# Designing a minibinder against a RiboL-PSP-HEPN protein

The target is a RiboL-PSP-HEPN domain-containing protein from Pseudomonadota.

Target sequence: MNLVEQALEAALPKLAMDFFVVFSRFECALKRSGRYAIGNDDRVDPDWDSFARDLGPDFLSDVIAQGIAPVLVGKPPKKQVKLADGTLGWKDMGAVKNTVDLFLAIRRVRNNLAHGAKYQDGGAGHADFVEGSERDDVLLGQSMAVMTLALEVRPDIHGFFRRY

Starting binder sequence: MAEYEIEISLEDDGEVELELEIEGEDPDIDAAVELLYETLQEAFVKLGLTHDQAYDAIVQFHEQFDEQVQ

Backbone model:
């Protein structure tokens, strides 16, 4: 194996890259729809919370009934929190209880993938964010499955996602 | 059919820059994403991208595709 092949094997795994592409494409579709954008002249961000609220509780029920994301729903990534002493910690939020929290969990998967290689060792929470673990791979795949289902339920957003 | 060119560079301050060019008709994002994957793999080798930098490049790719297809 030559040096170039060795360096390519050190790049993002294909599953992680697929997730980044799907997640970023989804964000662009939300903003381009004109319905799920928040911000001002200087910065426009996707309005994930409004999108999740519009999907409503039936969407989470459907995700559960179809069994497409049992790990994401049942044991989502932990939430980074500010502890009473002012330092950063991790909180286990328990199973996802509503559609807004479902998409917050997917956003945590994205954030942890982007920053996870910097954090290992420390506690059970840090172990949940080690890139390339079986749990991370499951979370990536289930997150994409949930986003795919959301596009099926929202063909208007799917139109902007597919337009590309 | 459209053809695509993608260049990724790293600025002195560590900011990643992506340039997407689309020529021709009927652009297809899935075809452009295949080139994006190849270009990113090369950029990891040549530039030593972090995961954050790779994601920033992917965001820039989608923004530029949107601008040029509109």

All structures and binding outcomes here are computed predictions, not measurements.

## D52K

Is the D52K variant predicted to outperform the starting design at binding?

Result: No, they perform alike, and the starting design remains the current lead. In the binder's second helix, D52 rests against target A114 and hydrogen-bonds to target H115. Lysine touches H115 without that bond, and binder Y55 loses contact with target F23. This design appears to tolerate either charge here.

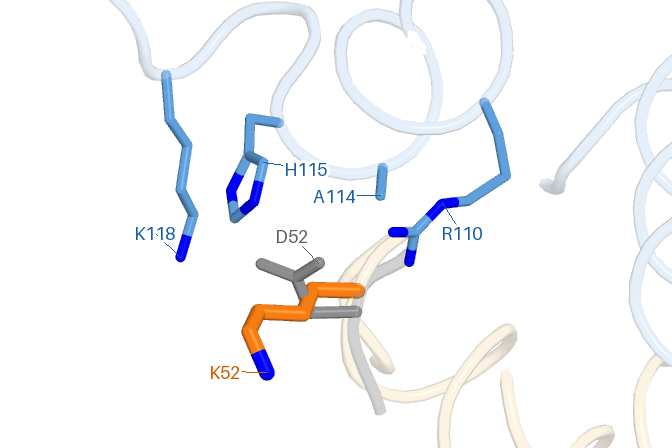
D52K, with the old side chain in gray, the new one in orange, and target R110, A114, H115 and K118 in blue. The close-ups each come from a single predicted structure, whose polar contacts are dashed; the text goes by what most predictions agree on, which may be fewer bonds.

## L36M

Does L36M raise predicted binding?

Result: It doesn't; it lowers it. L36, in the binder's first helix, only grazes target V21. The methionine variant cannot be placed reliably on the target, so its contacts offer no explanation.

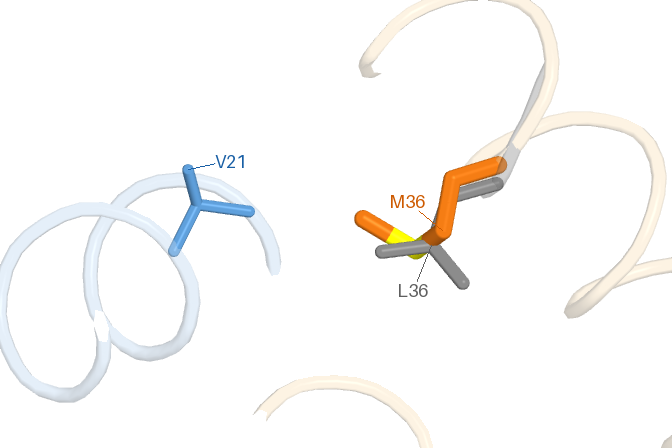
L36M near target V21.

## H51V

Would you expect H51V to push affinity up or down?

Result: Neither direction, it seems, so histidine stays. In the second helix, binder H51 hydrogen-bonds to target E131 and the backbone of target L113. Valine gives up those bonds, keeps touching target L12 and A114, and reaches target F20, while binder D52 loses its hold on target A114 and H115. New nonpolar contact may offset the lost polar interactions.

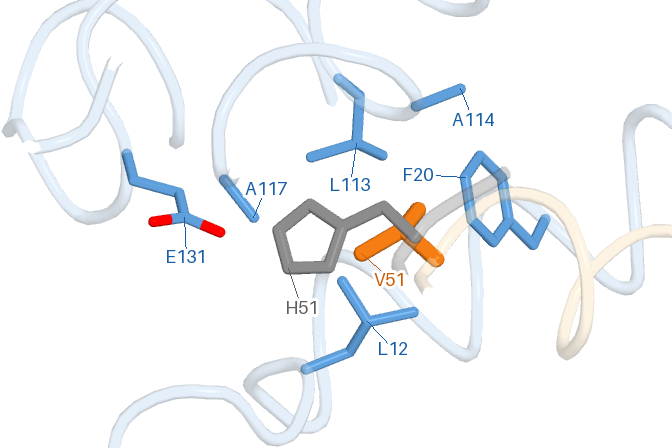
H51V among target L12, F20, L113, A114 and E131.

## F44K and H51L

Do F44K and H51L together leave predicted binding intact?

Result: Yes, and they improve it, making this variant the current lead. In the first helix, binder F44 lies against target A11 and L12; lysine keeps the L12 contact and hydrogen-bonds to the backbone of target A7. Binder L51 trades histidine's contacts for target F20 and F129, aromatic partners that suit a nonpolar side chain. Binder Q41 also meets target L12. Because the replacements arrive together, this comparison credits neither alone.

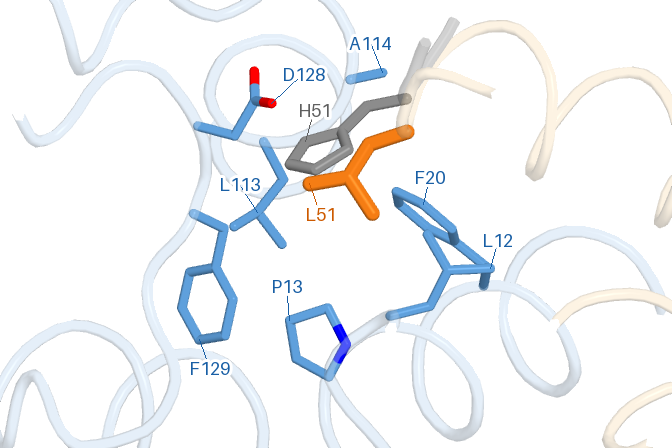
H51L among target L12, F20, L113, A114 and F129.

## K44S and I58K

Is the variant with K44S and I58K expected to bind better than the current lead?

Result: No, it underperforms by a wide margin. Serine shortens the binder side chain that reaches target A7 and L12, while lysine puts a charge where binder I58, in the second helix, meets target F20 and V21. Burying that charge could be costly, but no dependable bound arrangement emerges, and the two effects cannot be separated.

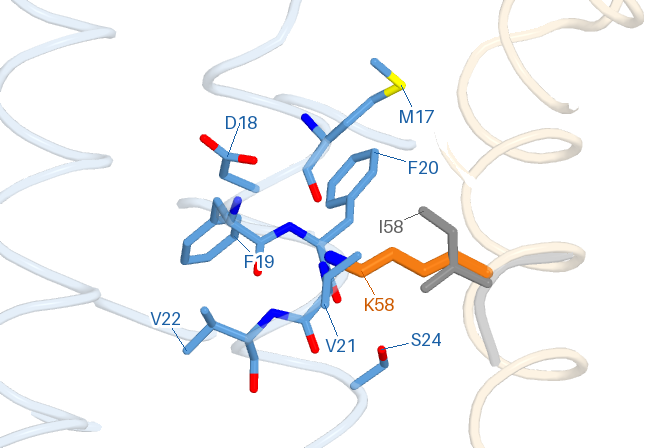
I58K, with the variant laid onto the earlier design's pose, near target M17, F20 and V21.

## D52K alongside K44 and L51

Does D52K raise predicted binding when made in the current lead?

Result: It does, and it is carried forward. Here binder D52 has only a backbone-to-backbone hydrogen bond with target A114. The longer lysine lies against target A114 and H115, and binder A54 gains contact with target L12. The same replacement is neutral in the starting design, perhaps because aspartate there has a bond to target H115 to lose.

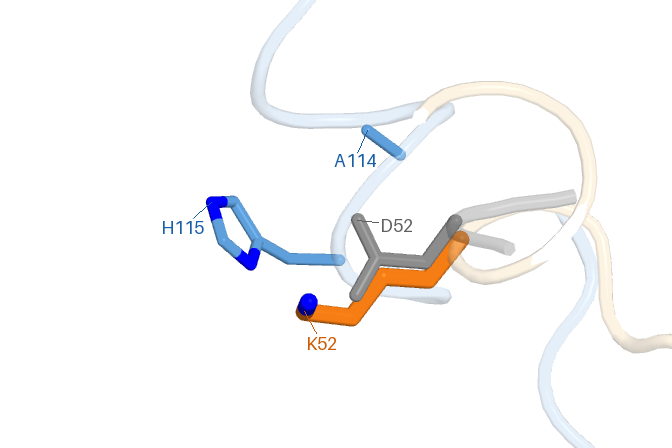
D52K beside target A114 and H115.

## I58M

Which way does I58M push modelled affinity, up or down?

Result: Down, sharply. Methionine keeps isoleucine's contacts with target F20 and V21 and adds target M17. However, binder A54 parts from target L12 and M17, and binder F65 from target Y164. The longer side chain may disturb a fit that compact, branched isoleucine allows.

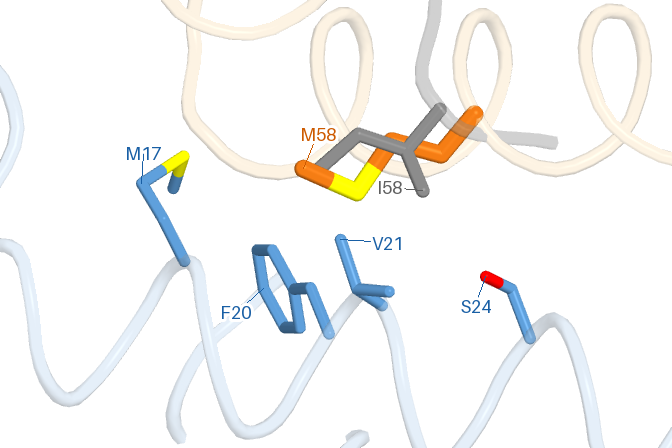
I58M among target M17, F20, V21 and S24.

## F65S

Does F65S leave computed binding intact?

Result: No, it impairs binding severely. F65, late in the binder's second helix, leans on target Y164, and serine still touches that residue. The unchanged partner does not explain the drop, though a small polar group plausibly offers much less packing surface than an aromatic ring.

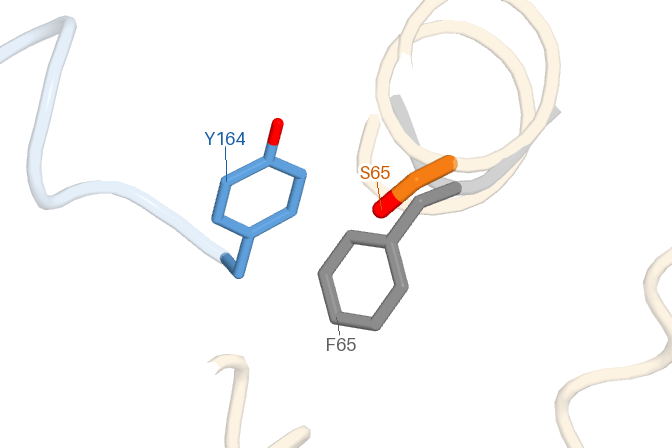
F65S beside target Y164.

## D30Y

Does the D30Y variant outperform the current lead in predicted binding?

Result: No, it underperforms. In the first helix, binder D30 just brushes target R25. Tyrosine finds no lasting partner, and binder I29 loses its own contact with R25. A negative charge near this arginine may help even when direct contact is light.

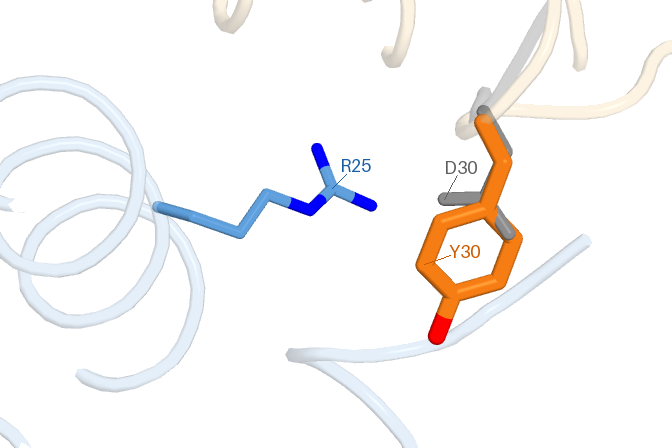
D30Y near target R25.

## Y37K and L51P

Do Y37K and L51P together raise modelled binding?

Result: They don't; they lower it greatly. In the first helix, binder Y37 covers target K14, M17 and V21 and hydrogen-bonds to target D18. Lysine forms a salt bridge with D18 but otherwise keeps only M17. At binder position 51, proline touches target A114 in place of F20 and Y119, while binder Q41 and A54 leave target L12. Both lost ring packing and proline's backbone constraints could contribute.

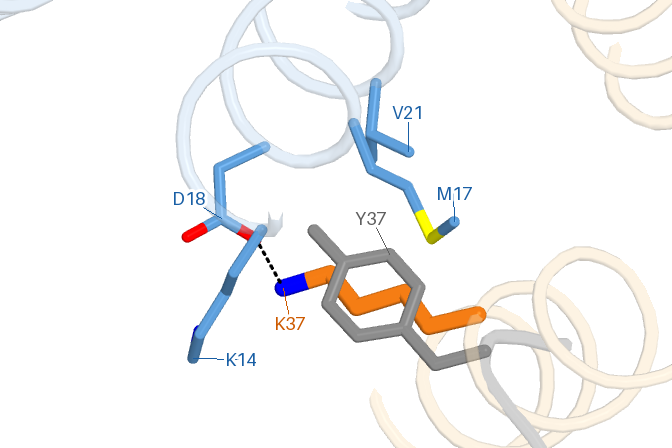
Y37K among target K14, M17, D18 and V21.

## Y55W

In your view, does Y55W move predicted affinity up or down?

Result: Up, and this variant becomes the current lead. In the second helix, binder Y55 sits against target F20, R110 and A114 and hydrogen-bonds to R110. Tryptophan loses the bond but keeps those neighbours and extends to target F23 and S24. Its broader ring system probably fills this partly aromatic patch more fully.

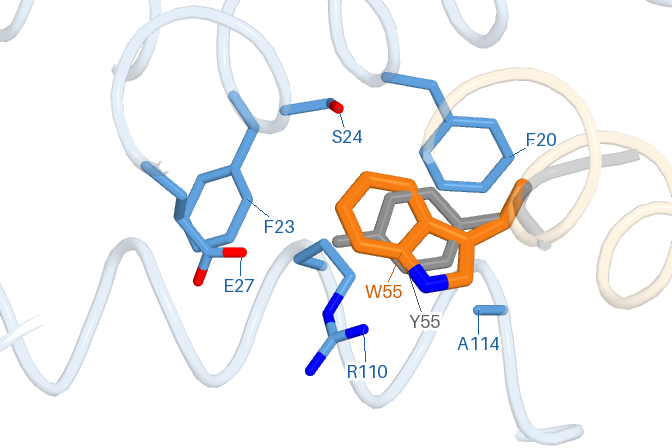
Y55W among target F20, F23, S24, R110 and A114.

## L40I

Is L40I expected to leave binding intact?

Result: No, it impairs binding. In the first helix, binder L40 skims target L12 and M17. Isoleucine settles against M17 and binder L51 gains target L12, but binder I29 loses target R163. These shifts give no clear cause; branching next to the backbone may suit the helix less well.

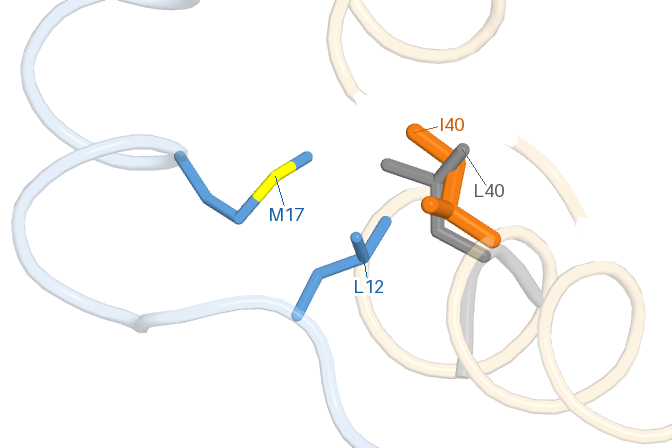
L40I near target L12 and M17.

## K44L

Is the K44L variant predicted to bind better than the current lead?

Result: No, it falls far behind. Binder K44 rests on target L12, whereas leucine meets target A10. Although contacts appear elsewhere, binder Y37 and Q41 lose their hydrogen bonds to the backbones of target D18 and L12, respectively. Lysine may help seat the first helix so that those bonds can form.

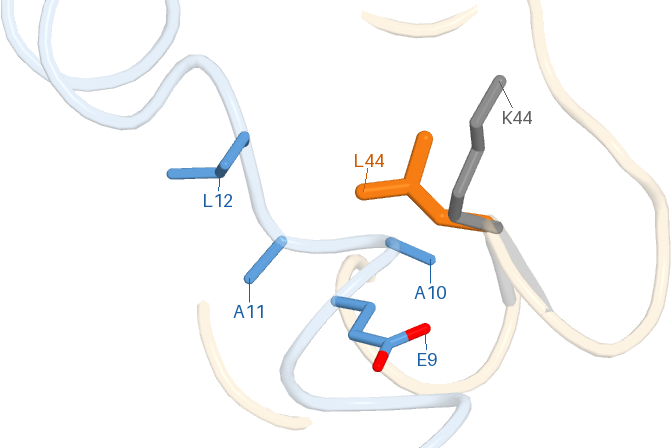
K44L near target E9, A10, A11 and L12.

## L51N

Does L51N raise computed binding?

Result: It doesn't; it weakens it. Asparagine gives up leucine's contact with target F20, touches target A114 and K118, and hydrogen-bonds to target E131 and the L113 backbone. Binder Y37 also loses its bond to the target D18 backbone. The new bonds may not repay these losses and the cost of stripping water from an amide.

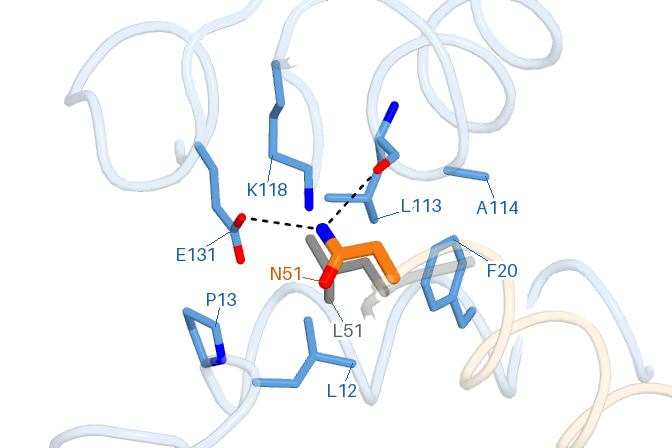
L51N among target F20, L113, A114, K118 and E131.

## I58Y

Would you expect affinity to go up or down with I58Y?

Result: Down, by a large amount. Binder I58 fits against target F20 and V21, but the tyrosine variant's position on the target is too uncertain to read contacts from. Crowding by the ring is a plausible cause, consistent with the poor showing of methionine here.

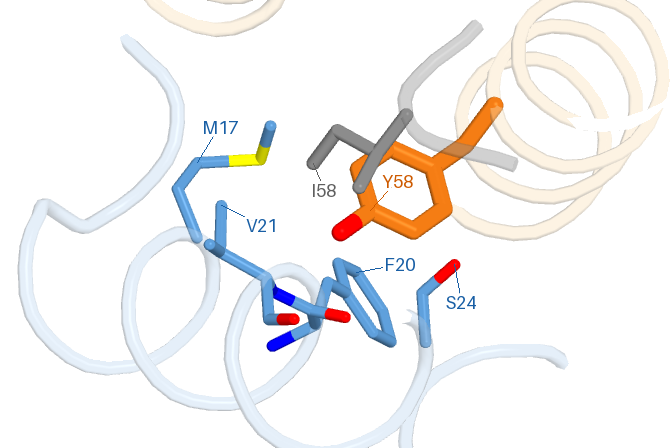
I58Y near target M17, F20, V21 and S24.

## L51W

Does L51W leave modelled binding intact?

Result: No, it greatly weakens it. Tryptophan keeps leucine's partner, target F20, and spreads over target L12, P13, A16, L113 and A114. Meanwhile binder A54 loses target M17, and binder I29 shifts from target R163 to Y164. The bulky ring may gain its local contacts at the expense of the overall fit.

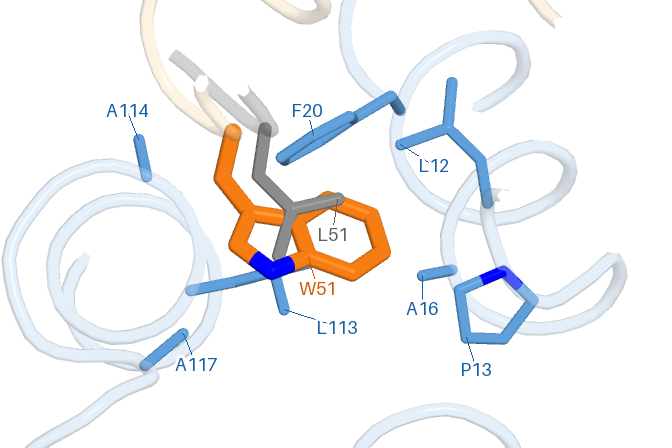
L51W among target L12, P13, A16, F20, L113 and A114.

## L51H

Does the L51H variant outperform the current lead in computed binding?

Result: No, it underperforms badly. Restoring the starting histidine exchanges target F20 for target L12, P13 and E131, with a hydrogen bond to E131. As with asparagine, binder Y37 loses its bond to the target D18 backbone, and binder A54 leaves target M17. This single reversal supports the value of leucine, at least in the current lead.

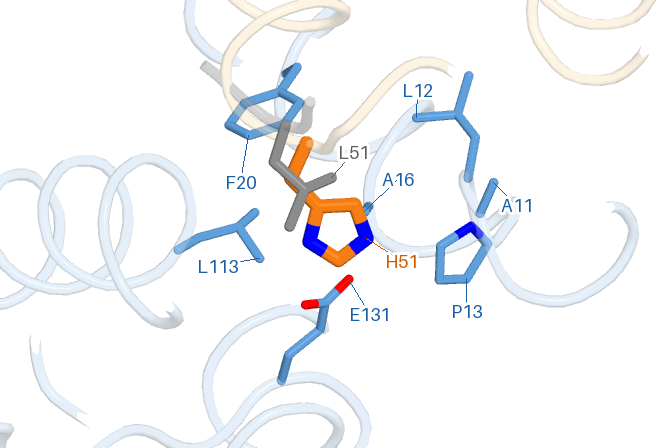
L51H among target L12, P13, F20 and E131.

## Q41V and L51Y

Do Q41V and L51Y together raise predicted binding?

Result: They don't; they lower it. In the first helix, binder Q41 touches target A11 and L12 and hydrogen-bonds to the L12 backbone; valine makes no persistent contact. Binder Y51 keeps target F20, adds target L12, P13 and L113, and hydrogen-bonds to target E131. The missing glutamine bond, the larger ring or both could be responsible.

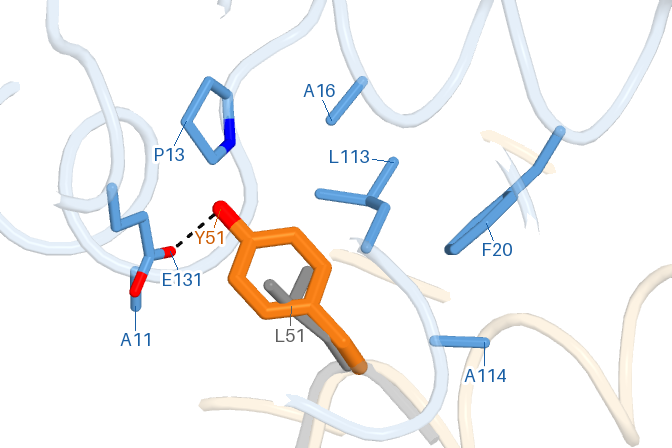
L51Y among target P13, F20, L113 and E131.

## The design with F44K, H51L, D52K and Y55W

The best design overall carries F44K, H51L, D52K and Y55W. It is predicted to bind far better than the starting design, and its interface is modelled with confidence.

Final binder sequence: MAEYEIEISLEDDGEVELELEIEGEDPDIDAAVELLYETLQEAKVKLGLTLKQAWDAIVQFHEQFDEQVQ

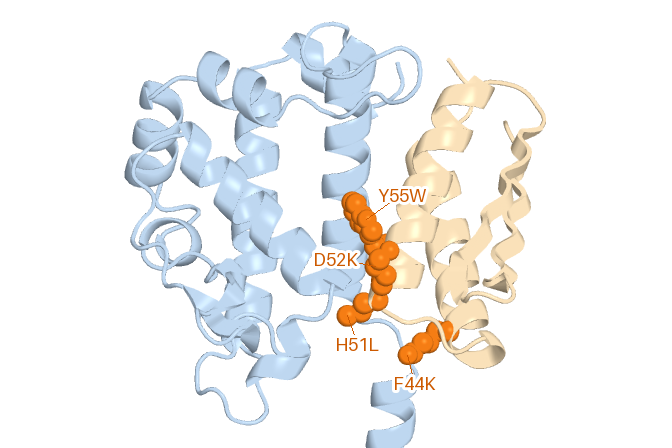
The whole final complex, with the target in pale blue, the binder in pale orange and the side chains that differ from the start as orange spheres.

## What this target wants from a binder

The predictions favor well-fitted nonpolar side chains around target F20 and V21. The binder's second helix supplies a broad aromatic ring at W55, a compact branched chain at I58 and a medium-sized aliphatic one at L51, with K52 beside them against target H115.

On the first helix, they favor side chains that combine packing with polar groups. Binder Y37 covers target M17 and V21 while bonding to target D18, and binder Q41 and K44 meet target L12. Binder D30 offers a negative charge to target R25. Late in the second helix, aromatic F65 is strongly preferred to serine. Binder H62 bonds to target S24 and binder D66 pairs with target R163, though neither is tested by replacement.

The predictions argue against longer or bulkier side chains at binder position 58, against asparagine, histidine or tryptophan at 51, and against leucine at 44. Even conservative replacements at binder L36 and L40 lower predicted binding. Extra contacts or hydrogen bonds at a single position are not enough, so weigh each gain against what the rest of the interface gives up.